An isoleucine on one strand of the target, an SH2 domain-containing protein, lies at the centre of this site, meeting the binder with both its side chain and its backbone. The binder is a 63-residue minibinder. Every structure and every effect described here comes from a computed assessment of the interface, not from measurement.

Target sequence: MVLFFYTKDLDPQWYMGQISREEAKVSLRRVNKDGTFLVRDSSTGCTEQPYTLMVLHQQRVYNIQIRFLGNKGGYSLGSGLNGIENFSSVMDMIMHHYKTPLLLIDGIQRGGRPQRQCCLTHPAPSWPT

Starting binder: DDDDDDDDDGNARYAYIVFPDEDGDDGEAVIVDYSEYRRNPARVLRRAREYIRRIRRERAAAQ

Structure prediction before any mutation:
């Protein structure tokens, strides 16, 4: 069996590795479609928060921490709740959200119901423009 | 029926509360239990805001 160099956990179609938040925003805005996304290394250097998911929706970029909960806990998308939505790999997490929208709620609401649904649609690093 | 089918996600178990960054065109998100948000949005928003303030302080202190 021949072993190829690729990671099943991190797909270069959407994984950009060690880049700055500002460089990642440029990549997202080059595509500029709702649901454009990428994953980068987190700037914190913390093993419990190794990656950040960045999603473009309605001209705004959202940074969502990907947390590593240890070998038994897997990966969780977002800070705040532990063990609620765990994935064995970042690949599984991304594949899940192609079909299951992120429900986004404005934390600074002045009445009304500012919630929006956002699926991951366009992997920014690989999307032709 | 011409209504958009995806505007009310009654099956959602989680939501992401978004707090825009004051200086930029991006923001931070906190995952919350959606049923708790529906029952007591003020409490959930207050906890999410406190969590984001803590994260921002820790980020500023690390610089």
């Amino acid at each position: 069996m021949v072993l190829f160099f690729y990671t099943k956990d991190l797909d270069p179609q959407w994984y950009m590795g060690q880049i700055s938040r500002e460089e990642a925003k440029v990549s997202l805005r080059r595509v500029n479609k709702d649901g454009t996304f990428l994953v980068r290394d987190s700037s914190t250097g913390c093993t419990e928060q190794p990656y950040t998911l960045m999603v473009l929706h309605q001209q705004r970029v959202y940074n969502i921490q990907i947390r590593f909960l240890g070998n038994k806990g897997g990966y969780s998308l977002g800070s705040g709740l532990n063990g609620i939505e765990n994935f064995s790999s970042v690949m599984d997490m991304i594949m899940h959200h192609y079909k299951t929208p992120l429900l986004l709620i404005d934390g600074i609401q002045r009445g009304g119901r500012p919630q929006r649904q956002c699926c991951l649609t366009h992997p920014a690093p690989s999307w032709p423009t | 029926d011409d209504d958009d089918d995806d505007d009310d996600d009654g099956n959602a178990r989680y939501a992401y509360i978004v707090f825009p960054d004051e200086d930029g065109d991006d923001g931070e998100a906190v995952i919350v239990d959606y049923s708790e948000y529906r029952r007591n949005p003020a409490r959930v928003l207050r906890r999410a805001r406190e969590y984001i303030r803590r994260i921002r302080r820790e980020r500023a202190a690390a610089q």

That isoleucine is target I105. The binder's first strand pairs with the backbone of target L103, I105 and G107, and its second with target V61, N63 and S79. The acidic loop between them faces target R21, K25 and R29. Each trial makes replacements in the template, the best binder so far.

## Trial 1: D26A

D26A leaves predicted affinity about level, and the starting design remains the template. In the binder's acidic loop, D26 forms salt bridges with target R21 and K25. Alanine gives these up, lies against target Y62 and takes over the backbone pairing with target V61 and N63 from binder G27. This rearrangement may offset the lost charge.

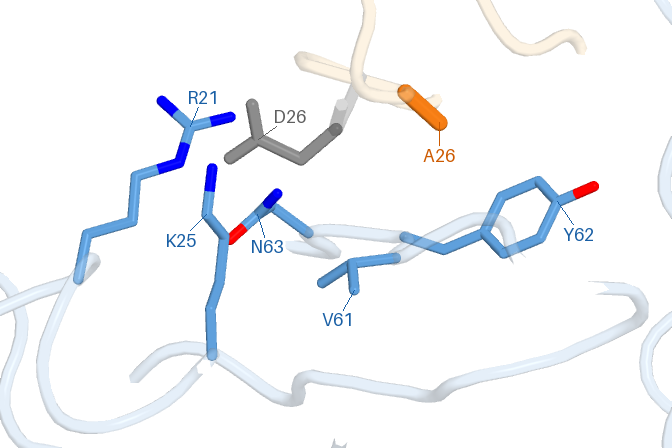
D26A beside target R21, K25, V61, Y62 and N63, with the old side chain gray, the new one orange and target residues blue. In every panel, a dashed line is a polar contact in that particular model; some don't hold up in repeat predictions, and the text doesn't count them.

## Trial 2: D7N/Y16D

With D7N/Y16D, predicted affinity falls sharply, and the pair is dropped. Binder position 7 makes no lasting contact in either form. On the first strand, Y16 rests against target I64, L77 and L102 and hydrogen bonds to the L77 backbone. Aspartate keeps only the strand pairing with target L103 and I105. Trading a ring for a short, charged group among hydrophobic residues is the likely cause, although Y16D is not tested alone.

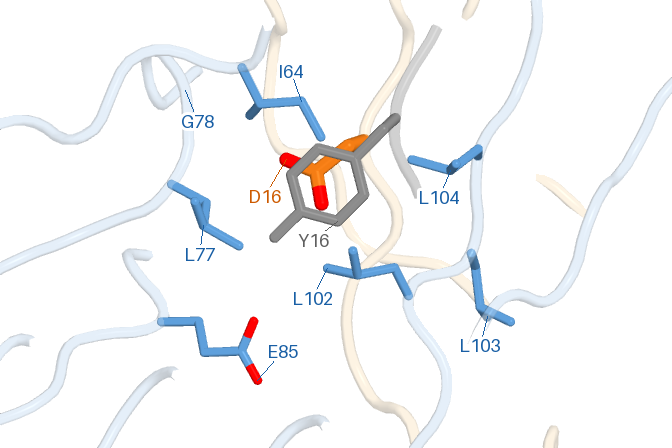
Y16D among target I64, L77, E85, L102 and L103.

## Trial 3: I31Q

I31Q makes little difference to predicted affinity and is not kept. This second-strand position loses its contact with target G78, but glutamine preserves the backbone hydrogen bond to target S79, and binder A29 adds another. Backbone pairing may matter more here than a hydrophobic side chain.

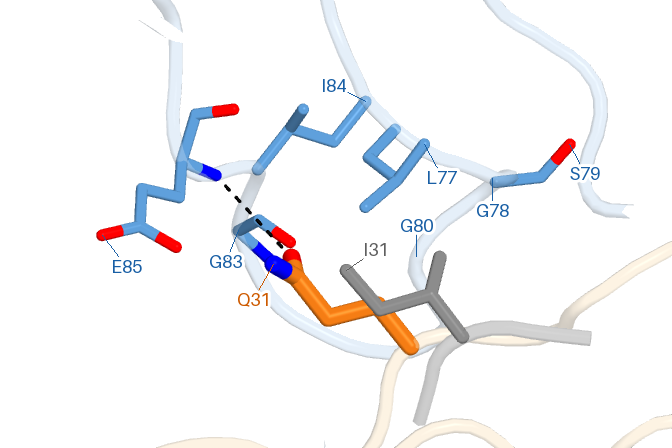
I31Q near target G78, S79, G80 and I84.

## Trial 4: A15Y/I31L

Predicted affinity falls with A15Y/I31L, so the template stands. On the binder's first strand, A15 fits against target L103 and I105; tyrosine retains both and hydrogen bonds to target Q115. Binder L31 exchanges target G78 for I84 and adds backbone pairing with target L81. The binder shifts, and its Y16 loses contact with target I64. Extra bulk at position 15 may displace the strand, but the two effects cannot be separated.

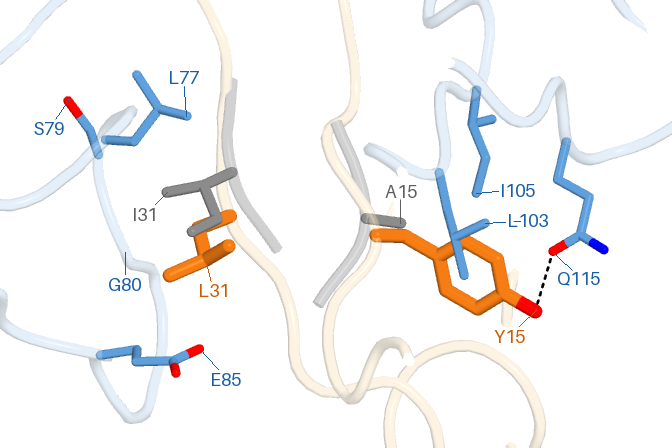
A15Y and I31L with target S79, L103, I105 and Q115.

## Trial 5: Y37T

Under Y37T, predicted affinity falls, and tyrosine stays. Both side chains reach target I105 from the binder's first helix. With threonine, however, the binder settles differently, separating its A15 from target L103 and its Y16 from target I64. The broad ring plausibly supports the binder's position over I105 better than a short, polar side chain does.

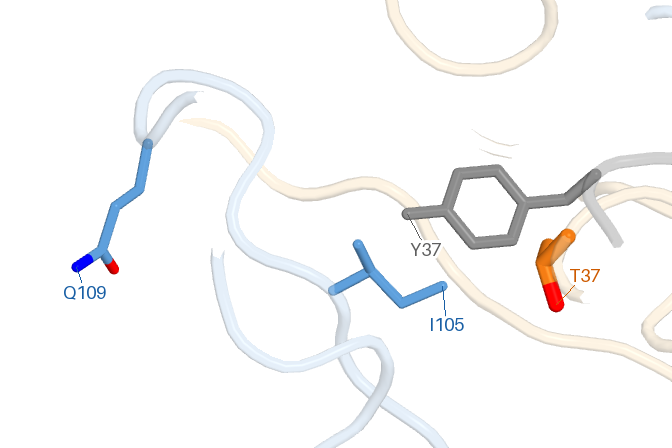
Y37T beside target I105 and Q109.

## Trial 6: E28D

E28D holds predicted affinity roughly steady and is not carried forward. Binder E28, on the second strand, forms a salt bridge with target R21. The shorter aspartate only grazes target N63 and Q65, while the binder moves and its A29 backbone gains hydrogen bonds to target Q65 and S79. The salt bridge appears replaceable.

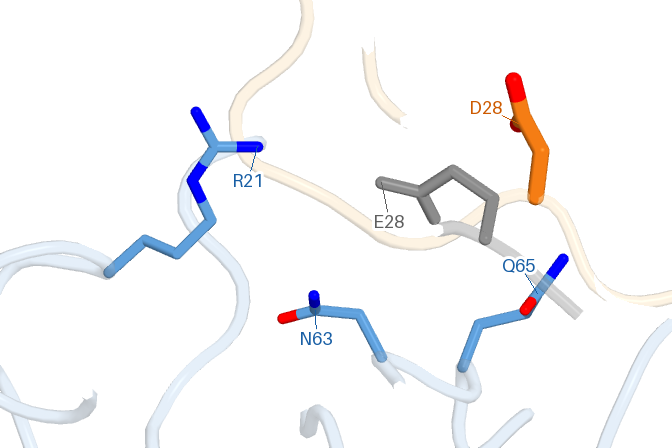
E28D with target R21, N63 and Q65.

## Trial 7: F19L/L45F

For F19L/L45F, predicted affinity falls, and neither replacement is kept. Leucine at first-strand position 19 touches target G107 as phenylalanine does. In the binder's second helix, L45 hardly reaches that glycine, whereas F45 lies against both target I105 and G107. The binder shifts and loses the salt bridge from its D21 to target R21. The new ring may crowd the site, or the old one may be missed; the contacts do not settle which.

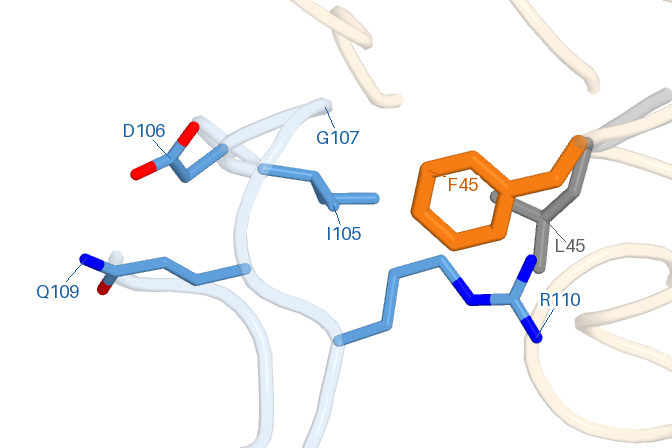
L45F near target I105, D106 and G107.

## Trial 8: E28Y

Predicted affinity is essentially unchanged by E28Y, and the template stays. Tyrosine trades the salt bridge with target R21 for contact with target Q65 and S79, including a hydrogen bond to the serine. In the shifted complex, binder D26 pairs with target R40. Together with E28D, this suggests that binder position 28 tolerates quite different side chains.

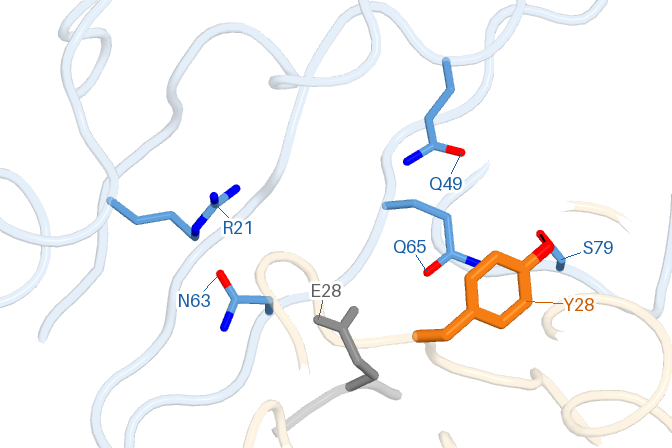
E28Y beside target R21, N63, Q65 and S79.

## Trial 9: D21N/D25F

D21N/D25F brings no clear change in predicted affinity and is set aside. In the acidic loop, binder position 21 loses its salt bridge to target R21, which binder D23 picks up. Phenylalanine at binder position 25 leaves target K25, R29 and V61 to lie against target R60, Y62 and D106. Aromatic contact may roughly repay the lost polar interactions.

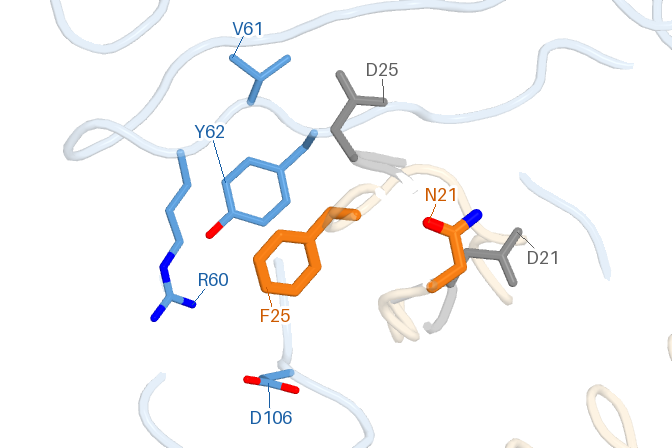
D25F and D21N with target R60, V61, Y62 and D106, the old binder overlaid on the new pose.

## Trial 10: A12F/L45R

With A12F/L45R, predicted affinity rises, and this design becomes the template. In the loop before the binder's first strand, A12 touches only target L103, while phenylalanine spans target P101, L103 and Q117. From the second helix, R45 hydrogen bonds to the backbone of target D106 and G107, where leucine scarcely reaches. A ring suits a proline and leucine surface, and arginine suits backbone carbonyls, so either replacement or both could be responsible.

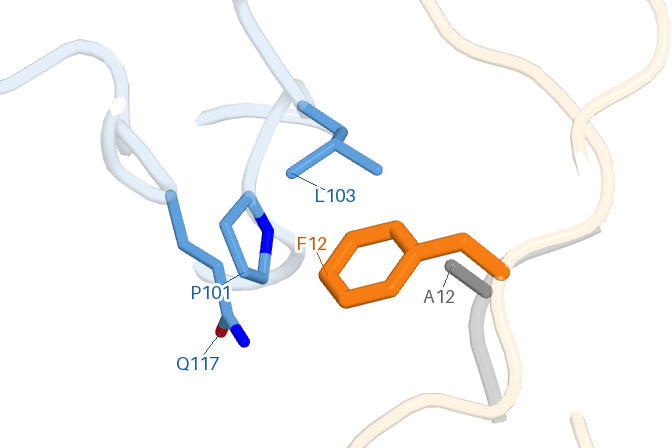
A12F with target P101, L103 and Q117.

## Trial 11: Y51E

Y51E leaves predicted affinity near that of the new template and is not adopted. Binder Y51, in the second helix, covers target S79, G80 and L81 and hydrogen bonds to the serine. Glutamate touches only the glycine. Binder Y14 and I31 now meet target L81, which may compensate.

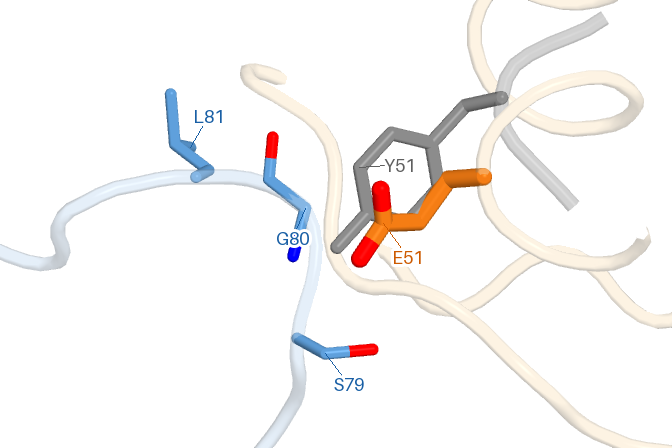
Y51E alongside target S79, G80 and L81.

## Trial 12: R47K

After R47K, predicted affinity is much the same, so arginine remains. Binder R47 only brushes target L81 from the second helix, and lysine makes no persistent contact. The replacement conserves charge at the rim of the interface, where there is probably little to gain or lose.

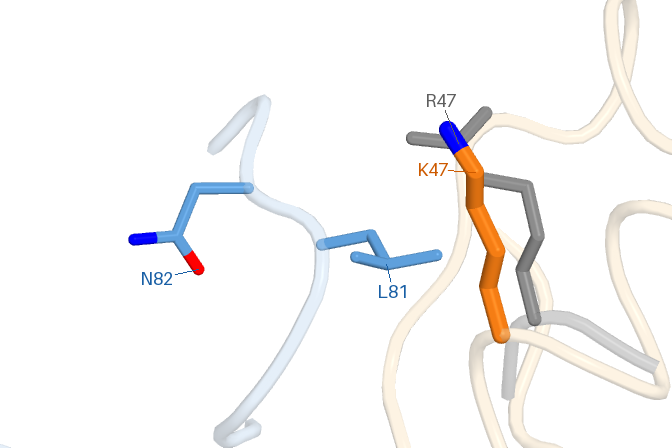
R47K near target L81 and N82.

## Trial 13: D2Y/A15D

Predicted affinity falls steeply with D2Y/A15D, and the pair is discarded. The binder can no longer be placed reliably, so the new contacts are unknown. In the template, binder D2 has no settled contact with the target, while A15 sits against target L103 and I105. A charge facing those hydrophobic side chains is the likelier cause, though it is not isolated.

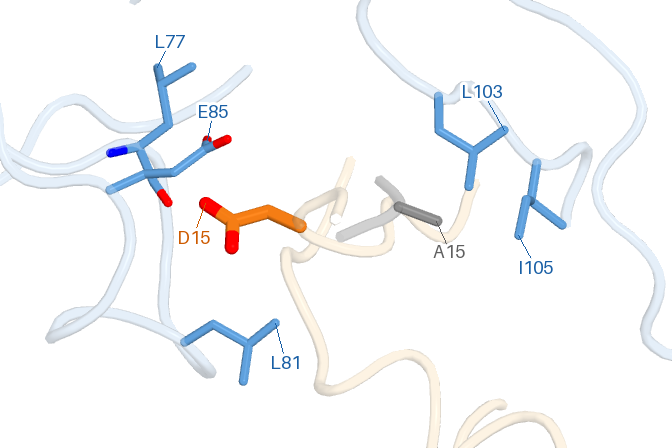
A15D with target L77, L81, E85, L103 and I105.

## Trial 14: D33Y/R49A

D33Y/R49A has no appreciable effect on predicted affinity, and the template is retained. Binder D33, on the second strand, skims target N82, and binder R49, in the second helix, skims target G107 and I108. Neither new residue engages the target consistently, suggesting that both positions are peripheral.

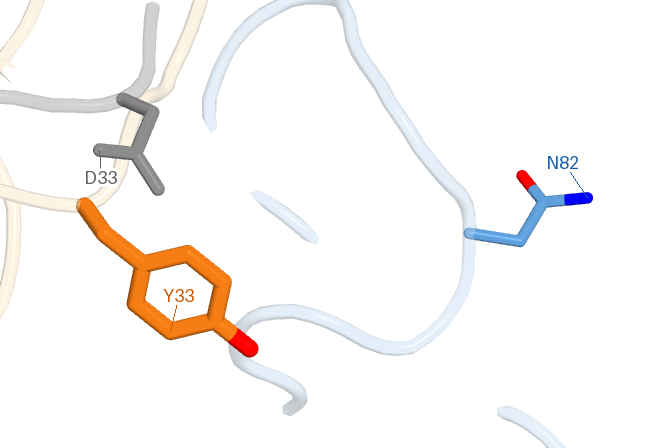
D33Y beside target N82.

## Trial 15: G27W

Predicted affinity rises with G27W, which joins A12F/L45R in the template. Binder G27, on the second strand, holds target V61 and N63 through its backbone alone. Tryptophan keeps those bonds and lays its ring against target R60, Y62 and D106, while binder V18 and P20 give up contact with that arginine. The gain belongs to this single replacement, probably because an indole offers a broad face to tyrosine and arginine while the strand stays paired.

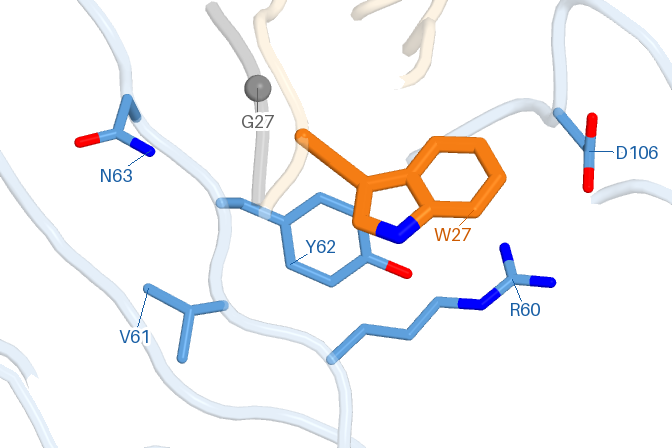
G27W among target R60, V61, Y62, N63 and D106.

## Trial 16: D8A/V18A

D8A/V18A keeps predicted affinity about where it is, and neither replacement is adopted. Binder loop position 8 has no stable target partner before or after. On the first strand, alanine at position 18 preserves valine's contact with target Y62 and its backbone bonds to target I105 and G107, so a smaller side chain seems sufficient.

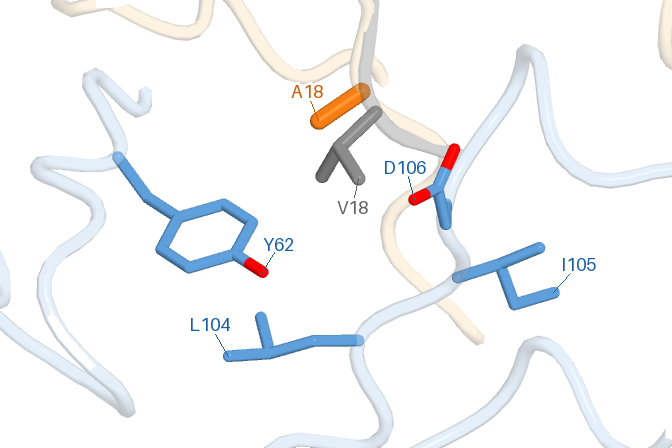
V18A with target Y62, L104, I105 and D106.

## The final design and what the target favors

The best design carries A12F/G27W/L45R. Its predicted affinity is far above that of the start, and its interface is modelled with confidence.

Final binder: DDDDDDDDDGNFRYAYIVFPDEDGDDWEAVIVDYSEYRRNPARVRRRAREYIRRIRRERAAAQ

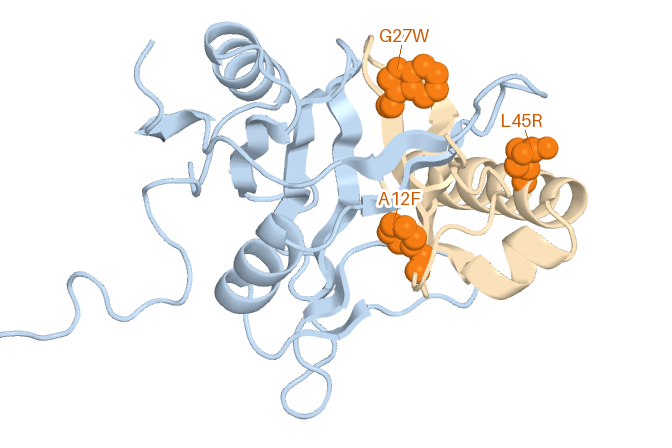
The whole final complex, with the target pale blue, the binder pale orange and the side chains of A12F/G27W/L45R as orange spheres.

The predictions favor a binder whose strands pair with the target backbone, the first along target L103 to G107 and the second at target V61, N63, S79 and L81. On that frame they favor aromatic side chains: binder Y16 against target I64, L77 and L102, binder Y37 over target I105, and binder W27 against target R60 and Y62. Single replacements support positions 27 and 37. Binder F12, over target P101 and L103, and binder R45 are favored as a pair. In the final complex R45 simply rests against target G107, so its earlier hydrogen bonds may not be essential.

Binder position 15 appears best kept small and nonpolar, although both alternatives come with a second replacement. The largest predicted losses accompany aspartate at binder position 15 or 16, facing the hydrophobic surface of the target. The predictions also disfavor Y37T and the F19L/L45F pair. They are more tolerant of losing individual salt bridges to target R21 and K25, and of the replacements tried at binder positions 18, 33, 47, 49 and 51.